# Fitting an antibody to a TrmB family regulator

How does an antibody grip a surface where charged and polar side chains are mixed in among small hydrophobic patches? Covering the greasy parts is favorable, but every polar group buried along the way loses its water and needs a new partner. That is the problem posed by this largely helical site on a TrmB family transcriptional regulator from Nocardia.

Target sequence: MAFAEPEAKVLGALSTLDPSQALTARQLCRAIRLPENSIHRVLLRFSRTGLAMSTLQGPARWRCTDCGRLAITRPVYSDYVRTRP

Starting antibody Fv: VH: EVQLQESGPSLVKPSQTLSLTCSVTGDSRDIGLYSWIRKFPGNKLEYMGYILDPDVTGYHPSLKSRISITRDTSKNQHYLQLSSVTTEDTATYYCANTWRDYWGEGTLVTVSA VL: DIVLTQSPATLSVTPGDSVSLSCRASQSIRVFLHWYQQKSHESPRLLIKYASQLVSGIPSRFSGSGSGTDFTLSINSVETEDFGMYFCQQTLSGIRTFGGGTKLEIK

Backbone model:
Amino acid sequence: MAFAEPEAKVLGALSTLDPSQALTARQLCRAIRLPENSIHRVLLRFSRTGLAMSTLQGPARWRCTDCGRLAITRPVYSDYVRTRP
Amino acid sequence: EVQLQESGPSLVKPSQTLSLTCSVTGDSRDIGLYSWIRKFPGNKLEYMGYILDPDVTGYHPSLKSRISITRDTSKNQHYLQLSSVTTEDTATYYCANTWRDYWGEGTLVTVSA
Amino acid sequence: DIVLTQSPATLSVTPGDSVSLSCRASQSIRVFLHWYQQKSHESPRLLIKYASQLVSGIPSRFSGSGSGTDFTLSINSVETEDFGMYFCQQTLSGIRTFGGGTKLEIK
Repeated sequence: MAFAEPEAKVLGALSTLDPSQALTARQLCRAIRLPENSIHRVLLRFSRTGLAMSTLQGPARWRCTDCGRLAITRPVYSDYVRTRP
Repeated sequence: EVQLQESGPSLVKPSQTLSLTCSVTGDSRDIGLYSWIRKFPGNKLEYMGYILDPDVTGYHPSLKSRISITRDTSKNQHYLQLSSVTTEDTATYYCANTWRDYWGEGTLVTVSA
Repeated sequence: DIVLTQSPATLSVTPGDSVSLSCRASQSIRVFLHWYQQKSHESPRLLIKYASQLVSGIPSRFSGSGSGTDFTLSINSVETEDFGMYFCQQTLSGIRTFGGGTKLEIK
């Protein structure tokens, strides 16, 4: 239900991309300045819950799903962003 | 607190490349999503493009052949280059972090012979 | 390309009036519609995100509604500091499009 900071940042970064773009975990690490292992844990969780998906060929590249795009419009996500210090 | 400031020439001749710098001061722990937006005479806004990572940019289709957005992380700066300008590129140019709604003050660039 | 059409182009009102500004999208953008204010000599400021979510720090007299193609920004009891330009913006596609703007001016 609630998003932790790493989850909100990963989802935020993925959801702002052109729909044709996808990012590696390393690109995400650079963009949101979180440890790469934290990024990987979030991405695996999002894959299991249907918020993000990866390419099957080559280095894994991640994008937001339609469910992930919907999640950023929900009050639980907006409340995180709205109330962030 | 994060602050953004645009800098560059205020006058550019047609056919030249417009080059602007966005300097970021302060420590942002938010997503490093930076955008360039311009406001034309007549109060029209155009989203030109964004940069999230040195390898990750997105551009307005009408500008795609002429625009480049890059960054230098060590200087905390982002750059806009718009090639082959015409008088129709006269506008106030803003850099922004649209994740948190931080905008620079904008810089007027006039394209004139 | 998604085109956003704002109407009216100019709205002249007296402080204390309540007003509504329209933004219409050329195709459905679901709730991916945001409202910005830009006063003279200032940078744009985000008022409403995702059609109806008021941004922290923005006065509660501002509200947004709509989904799909028709969206409204409402200002209940306009104050003197509210005069200026208002823009809608869509973010459904990777290219973010602004509407043409509505100028809110004193009658």

All structures here are computed, and each change in binding reflects how a model judges the predicted interface, with nothing measured.

Binder residues carry H: or L: for the heavy or light chain and are numbered sequentially along each chain. Target residues have no prefix. Each mutant is built on the best design so far, and its swaps are kept only if it improves on that design.

## L:Y50->A/L:S56->A

With L:Y50->A/L:S56->A, predicted affinity falls relative to the starting design. In CDR-L2, the L:Y50 ring lies against I72 and T73, while L:S56 rests on R82. The double alanine mutant cannot be placed reliably on the target. Lost packing is a plausible cause, though the two swaps cannot be judged separately.

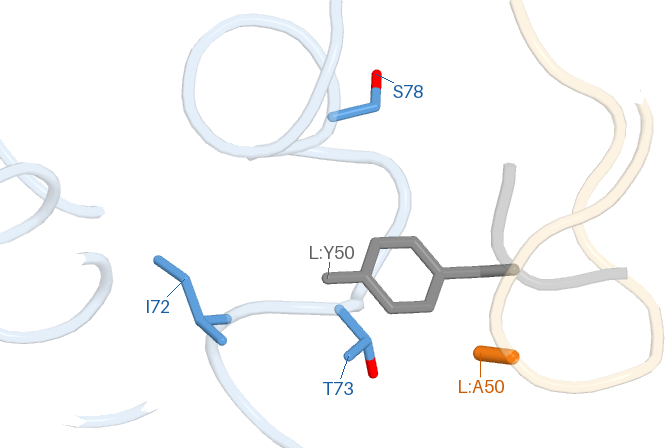
L:Y50->A beside I72, T73 and S78, with the old side chain in gray, the new one in orange and target residues in blue. The close-ups each come from a single predicted structure, whose polar contacts are dashed; some don't hold up in repeat predictions, and the text doesn't count them.

## L:S52->N

In the model, the L:S52->N mutant looks like neither a better nor a worse binder than the starting design. Neither serine nor asparagine holds a lasting contact with the target, which probably explains the indifference. Serine stays.

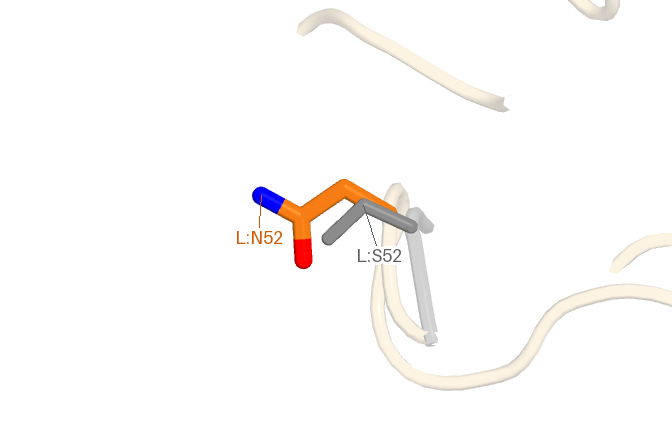
L:S52->N, with no target residue near enough to show.

## L:F32->W/L:Y50->L/L:G94->V

Carrying L:F32->W/L:Y50->L/L:G94->V, the antibody is predicted to bind far more weakly than the starting design. Originally, L:F32 covers R69 and T73, L:Y50 covers I72 and T73, and L:G94 grazes D18. The mutant enlarges one ring, removes the other and puts a branched side chain where there was none. It has no dependable pose, and any of these shape changes could be responsible.

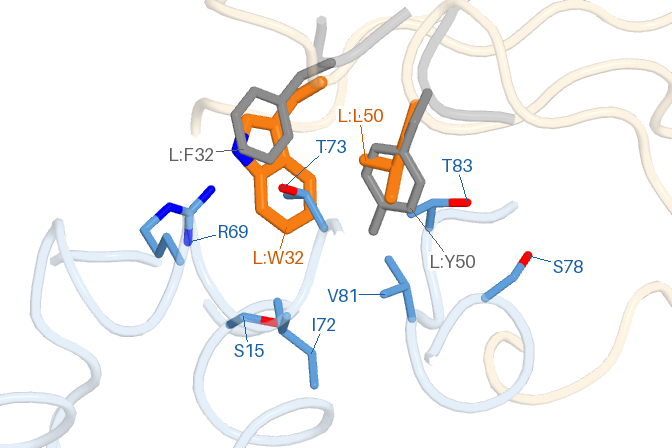
L:F32->W/L:Y50->L among target residues including R69, I72, T73 and S78.

## H:R29->D/H:D55->G/L:T91->S

With H:R29->D/H:D55->G/L:T91->S, computed affinity roughly matches that of the starting design, so the swaps are dropped. H:R29 hydrogen bonds to K9 through its backbone, which aspartate also does despite the reversed charge. Position H:55 has no stable contact either way. L:S91 turns a glancing contact with R69 into a backbone hydrogen bond, perhaps offset by the loss of the bond from L:R96 to the T16 backbone.

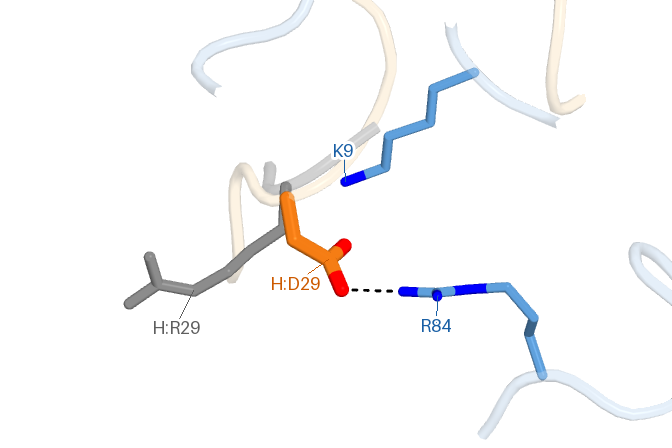
H:R29->D with K9 and R84.

## H:D53->S/L:L92->R/L:G94->M

The H:D53->S/L:L92->R/L:G94->M mutant looks like a far worse binder than the starting design in the prediction. Beforehand, H:D53 skims Q27 and R30, the L:L92 backbone hydrogen bonds to R69, and L:G94 sits by D18. No convincing pose remains afterward. An arginine near R69 could be repelled, and methionine could crowd the D18 loop, but neither is tested alone.

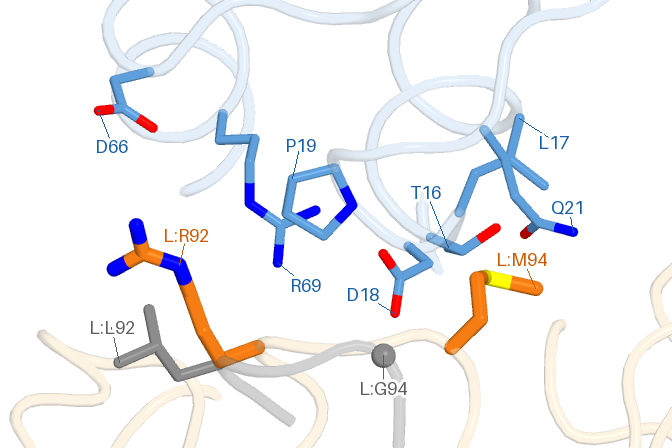
L:L92->R/L:G94->M with target residues including L17, D18, D66 and R69.

## L:F32->A/L:Q53->S

Carrying L:F32->A/L:Q53->S, the antibody is expected to bind much more weakly than the starting design. Alanine removes the ring that covers R69 and T73. Serine is probably too short to reproduce the hydrogen bonds from L:Q53 to S78 and the T73 backbone. Both swaps trim side chains around T73, and the model no longer settles on a pose.

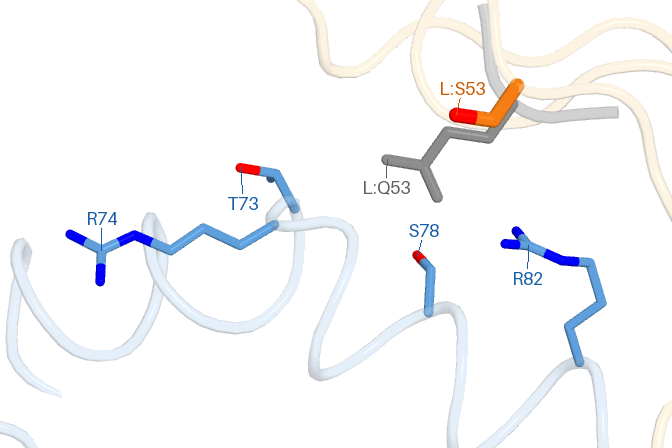
L:Q53->S overlaid on the earlier design's pose, with T73, R74, S78 and R82.

## H:I31->V/H:D53->G/H:Y102->N

With H:I31->V/H:D53->G/H:Y102->N, predicted affinity rises above that of the starting design, making this the best design so far. H:I31 lies against K9, G12, A13 and I32, whereas the smaller valine meets I32 and R33. Position H:53 stays marginal, and H:102 has no stable contact before or after.

Elsewhere, H:W99 gains packing and a hydrogen bond with T16, and L:K49 bonds to the S78 backbone. The backbone bonds from H:R29 to K9 and H:G32 to A31 disappear. The benefit may come from this resettling, with no single swap clearly responsible.

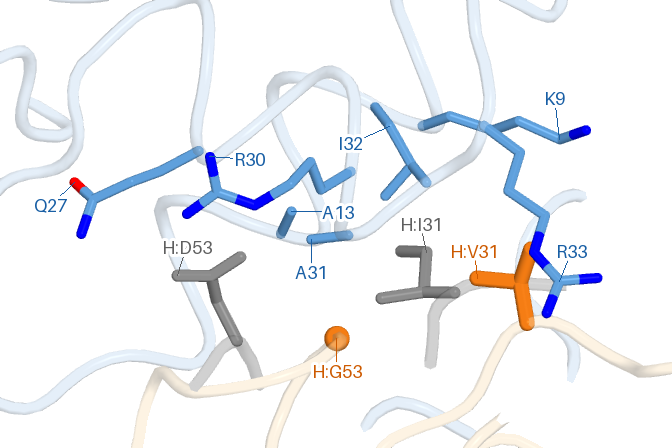
H:I31->V/H:D53->G with target residues including K9, A13, R30, A31, I32 and R33.

## H:T57->L/L:G94->R

As modelled, the H:T57->L/L:G94->R mutant looks like a far worse binder than the best design so far. The H:T57 backbone hydrogen bonds to Q21, and L:G94 brushes D18 and P19, so both face the same target loop. The mutant has no reliable placement. Although arginine could in principle pair with D18, its bulk, or that of leucine, may not fit here.

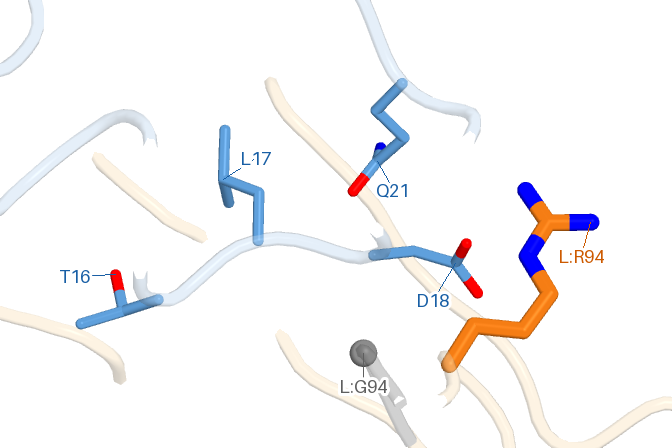
L:G94->R beside T16, L17, D18 and Q21.

## H:T98->A/H:R100->L/H:D101->I

Carrying H:T98->A/H:R100->L/H:D101->I, the antibody is predicted to bind more weakly than the best design so far. These polar CDR-H3 residues make only light contact around R82, T83 and P85, and their hydrophobic replacements find no lasting partner. Neighboring H:W99 loses its packing with A13 and its hydrogen bond to T16, suggesting that the swaps disturb how the loop presents its tryptophan.

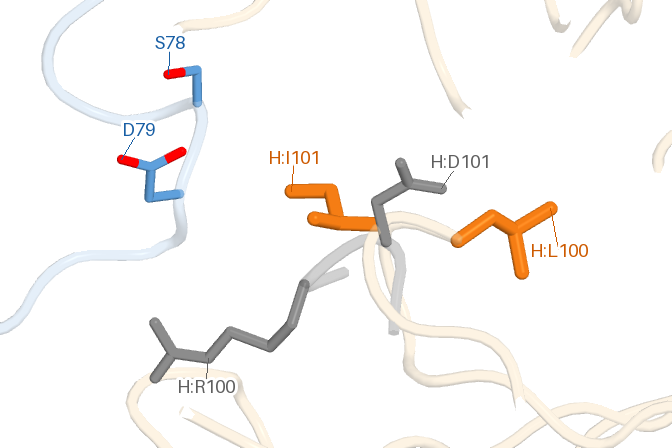
H:R100->L/H:D101->I near S78 and D79, with the old binder overlaid on the new pose.

## H:R100->M/L:T91->D

With H:R100->M/L:T91->D, computed affinity increases over the best design so far, and both swaps are kept. H:R100 grazes R82 and T83, while methionine holds no stable contact. L:T91 rests against P85, while aspartate only brushes R69.

The pose shifts: H:R29 bonds to the Y80 backbone, H:V31 moves from I32 to G12 and A13, and H:W99 gives up its A13 contact and T16 hydrogen bond. The direct contacts do not explain the gain, although a less positive binder may suit this arginine-rich surface.

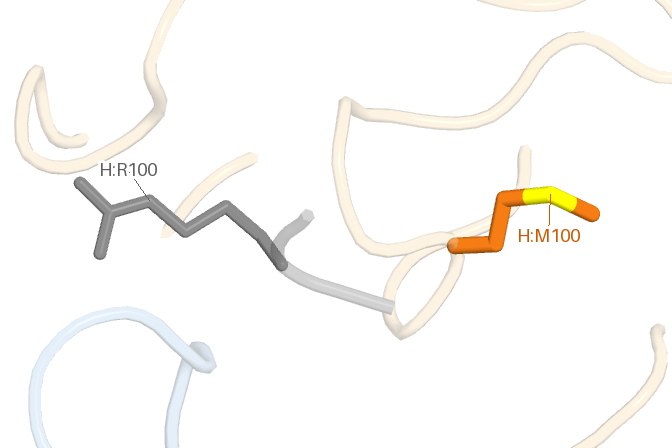
H:R100->M with the old binder overlaid on the new pose and no target residue near enough to show.

## L:F32->E/L:D91->N/L:G94->D

In the model, the L:F32->E/L:D91->N/L:G94->D mutant looks like a much poorer binder than the best design so far. L:F32 now spans R69, I72 and T73, and glutamate offers a charge in place of that broad nonpolar face. The other swaps remove a negative charge near R69 and add one near D18. Each could contribute to the lack of a trustworthy pose.

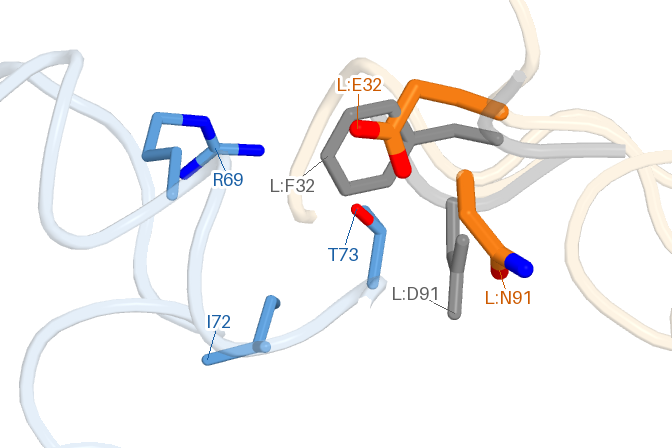
L:F32->E/L:D91->N overlaid on the earlier design's pose, with R69, I72 and T73.

## H:N102->K/L:Y50->W

Carrying H:N102->K/L:Y50->W, the antibody is expected to bind about as well as the best design so far, so neither swap is kept. Tryptophan covers I72 and T73 where tyrosine covers T73 and S78. Lysine loses the hydrogen bond that H:N102 now makes to T83. New packing elsewhere, including H:W99 against I72, may compensate for this and other losses, such as the bond from L:K49 to S78.

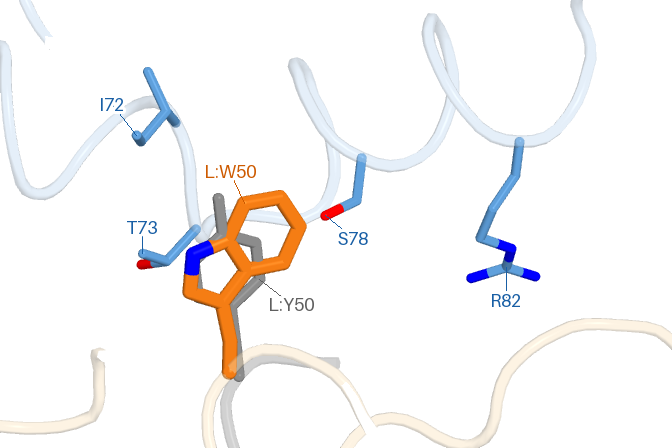
L:Y50->W with I72, T73, S78 and R82.

## H:Y50->V/H:V56->L/H:W99->Y

With H:Y50->V/H:V56->L/H:W99->Y, predicted affinity drops far below that of the best design so far. H:W99 nestles among G12, T16, Y77, V81 and R82, a space that tyrosine may fill less well. H:Y50 leans on L17 and hydrogen bonds to Q21 and the D18 backbone, bonds that a valine side chain cannot make. H:V56 touches L17 and L23. With both patches altered, the pose becomes uncertain and the cause cannot be narrowed to one swap.

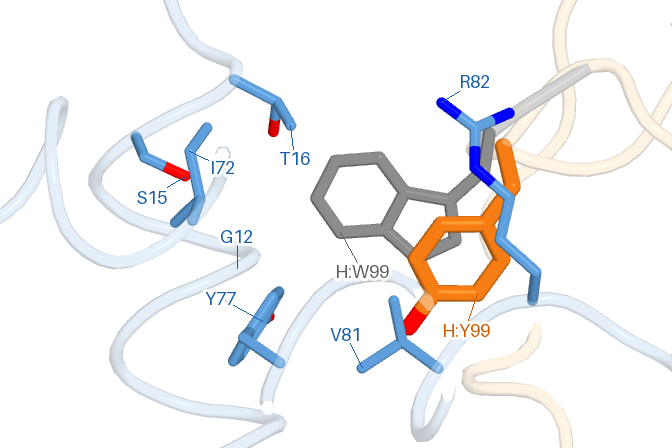
H:W99->Y overlaid on the earlier design's pose, with target residues including G12, T16, Y77, V81 and R82.

## H:L52->M/H:N97->S/L:Q53->W

The H:L52->M/H:N97->S/L:Q53->W mutant looks like a far worse binder than the best design so far in the prediction. Methionine preserves leucine's contacts with A13, L17 and A31, and serine loses only a faint touch on T83. Tryptophan rests on S78 but forfeits glutamine's packing with P75 and its hydrogen bonds to S78 and the T73 backbone. L:K49 also loses its bond to S78. This polar network is the likeliest source of the drop, though L:Q53->W is not tested alone.

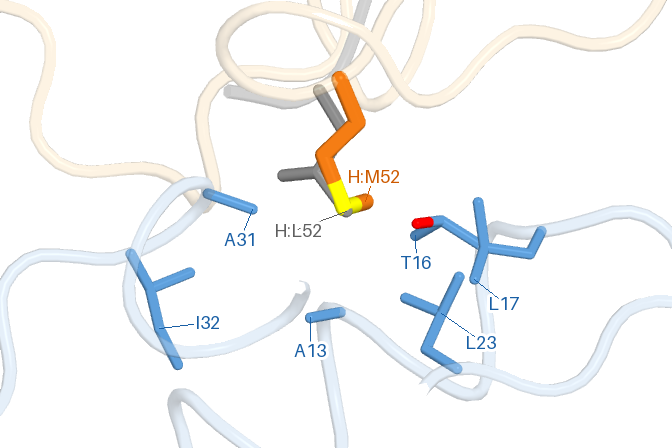
H:L52->M among target residues including A13, L17 and A31.

## L:G94->S

Carrying L:G94->S, the antibody is predicted to bind more strongly than the best design so far, and the swap is kept. Glycine only skims T16, L17 and D18. Serine sits against L17 and hydrogen bonds to D18 through both backbone and side chain. That apparently outweighs losses nearby, including the bond from H:Y50 to the D18 backbone.

A small hydrogen bond donor seems to suit this spot. Valine, methionine, arginine and aspartate may be too bulky or poorly matched in charge, although each came with other swaps.

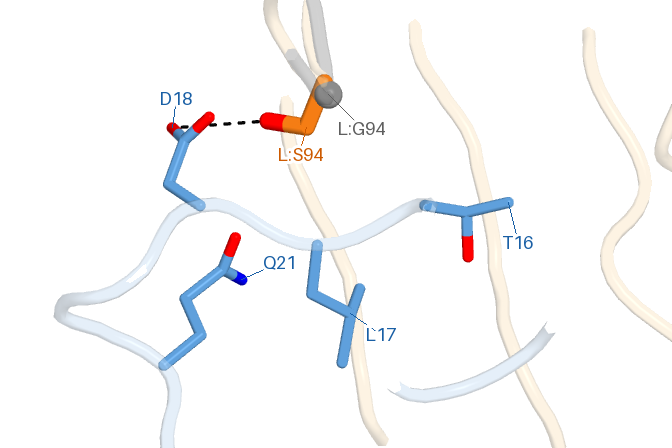
L:G94->S beside T16, L17, D18 and Q21.

## L:S52->N, revisited

With L:S52->N on the updated binder, computed affinity is about level with the best design so far. Again, neither residue engages the target steadily. A backbone hydrogen bond from H:T57 to Q21 appears without a clear benefit, and serine stays.

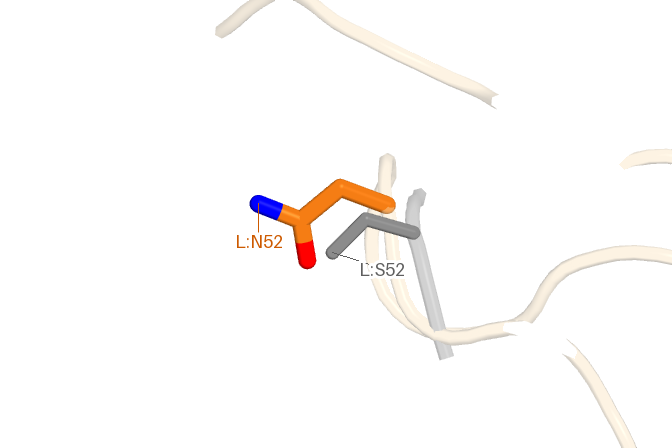
L:S52->N, with no target residue within drawing distance.

## L:F32->L

As modelled, the L:F32->L mutant looks like a worse binder than the best design so far. Phenylalanine lies across R69, I72 and T73, whereas leucine just reaches R69 and T73. A new salt bridge from L:R30 to D66 and a backbone bond from H:S28 to K9 appear, but H:R29 lets go of Y80 and L:Y50 of S78. This lone swap suggests that hydrophobicity is not enough and that the ring's shape matters.

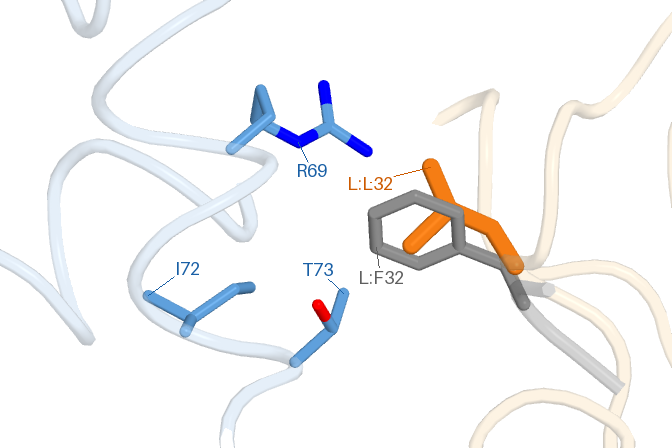
L:F32->L with R69, I72 and T73.

## The resulting design

The best design overall carries H:I31->V/H:D53->G/H:R100->M/H:Y102->N/L:T91->D/L:G94->S. It is predicted to bind far better than the starting design, with a confidently modelled interface.

Final sequence: VH: EVQLQESGPSLVKPSQTLSLTCSVTGDSRDVGLYSWIRKFPGNKLEYMGYILGPDVTGYHPSLKSRISITRDTSKNQHYLQLSSVTTEDTATYYCANTWMDNWGEGTLVTVSA VL: DIVLTQSPATLSVTPGDSVSLSCRASQSIRVFLHWYQQKSHESPRLLIKYASQLVSGIPSRFSGSGSGTDFTLSINSVETEDFGMYFCQQDLSSIRTFGGGTKLEIK

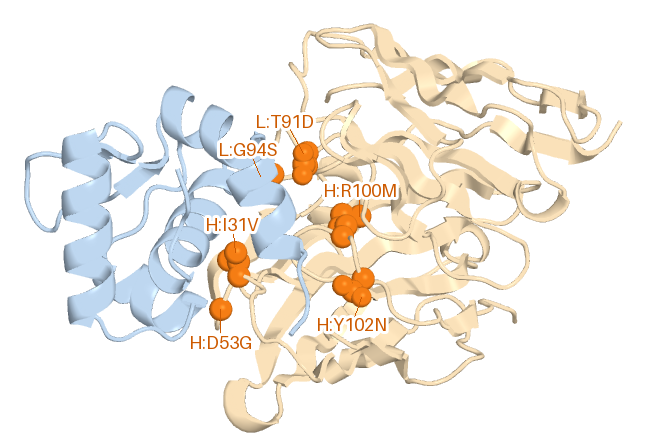
The whole final complex, with the target in pale blue, the binder in pale orange and side chains that differ from the start as orange spheres.

## What this target wants

The predictions favor aromatic faces against the target's helices. The clearest case is phenylalanine at L:32, over R69, I72 and T73. Position L:50 appears to accept tyrosine or tryptophan, and H:W99 bridges from G12 and T16 to Y77, V81 and R82, though the evidence for both comes from combined swaps.

Around those rings, the predictions favor polar side chains with matching reach: serine at L:94 for D18 and, less directly supported, glutamine at L:53 for T73 and S78 and tyrosine at H:50 for Q21. Modelled salt bridges from L:K49 to D79 and H:D55 to R30 add to these contacts.

The changes to avoid, on these predictions, are replacing the L:F32 ring, putting bulk or charge at L:94, and stripping the hydrogen bonds around S78. More tentatively, they favor keeping extra positive charge away from R69 and R82.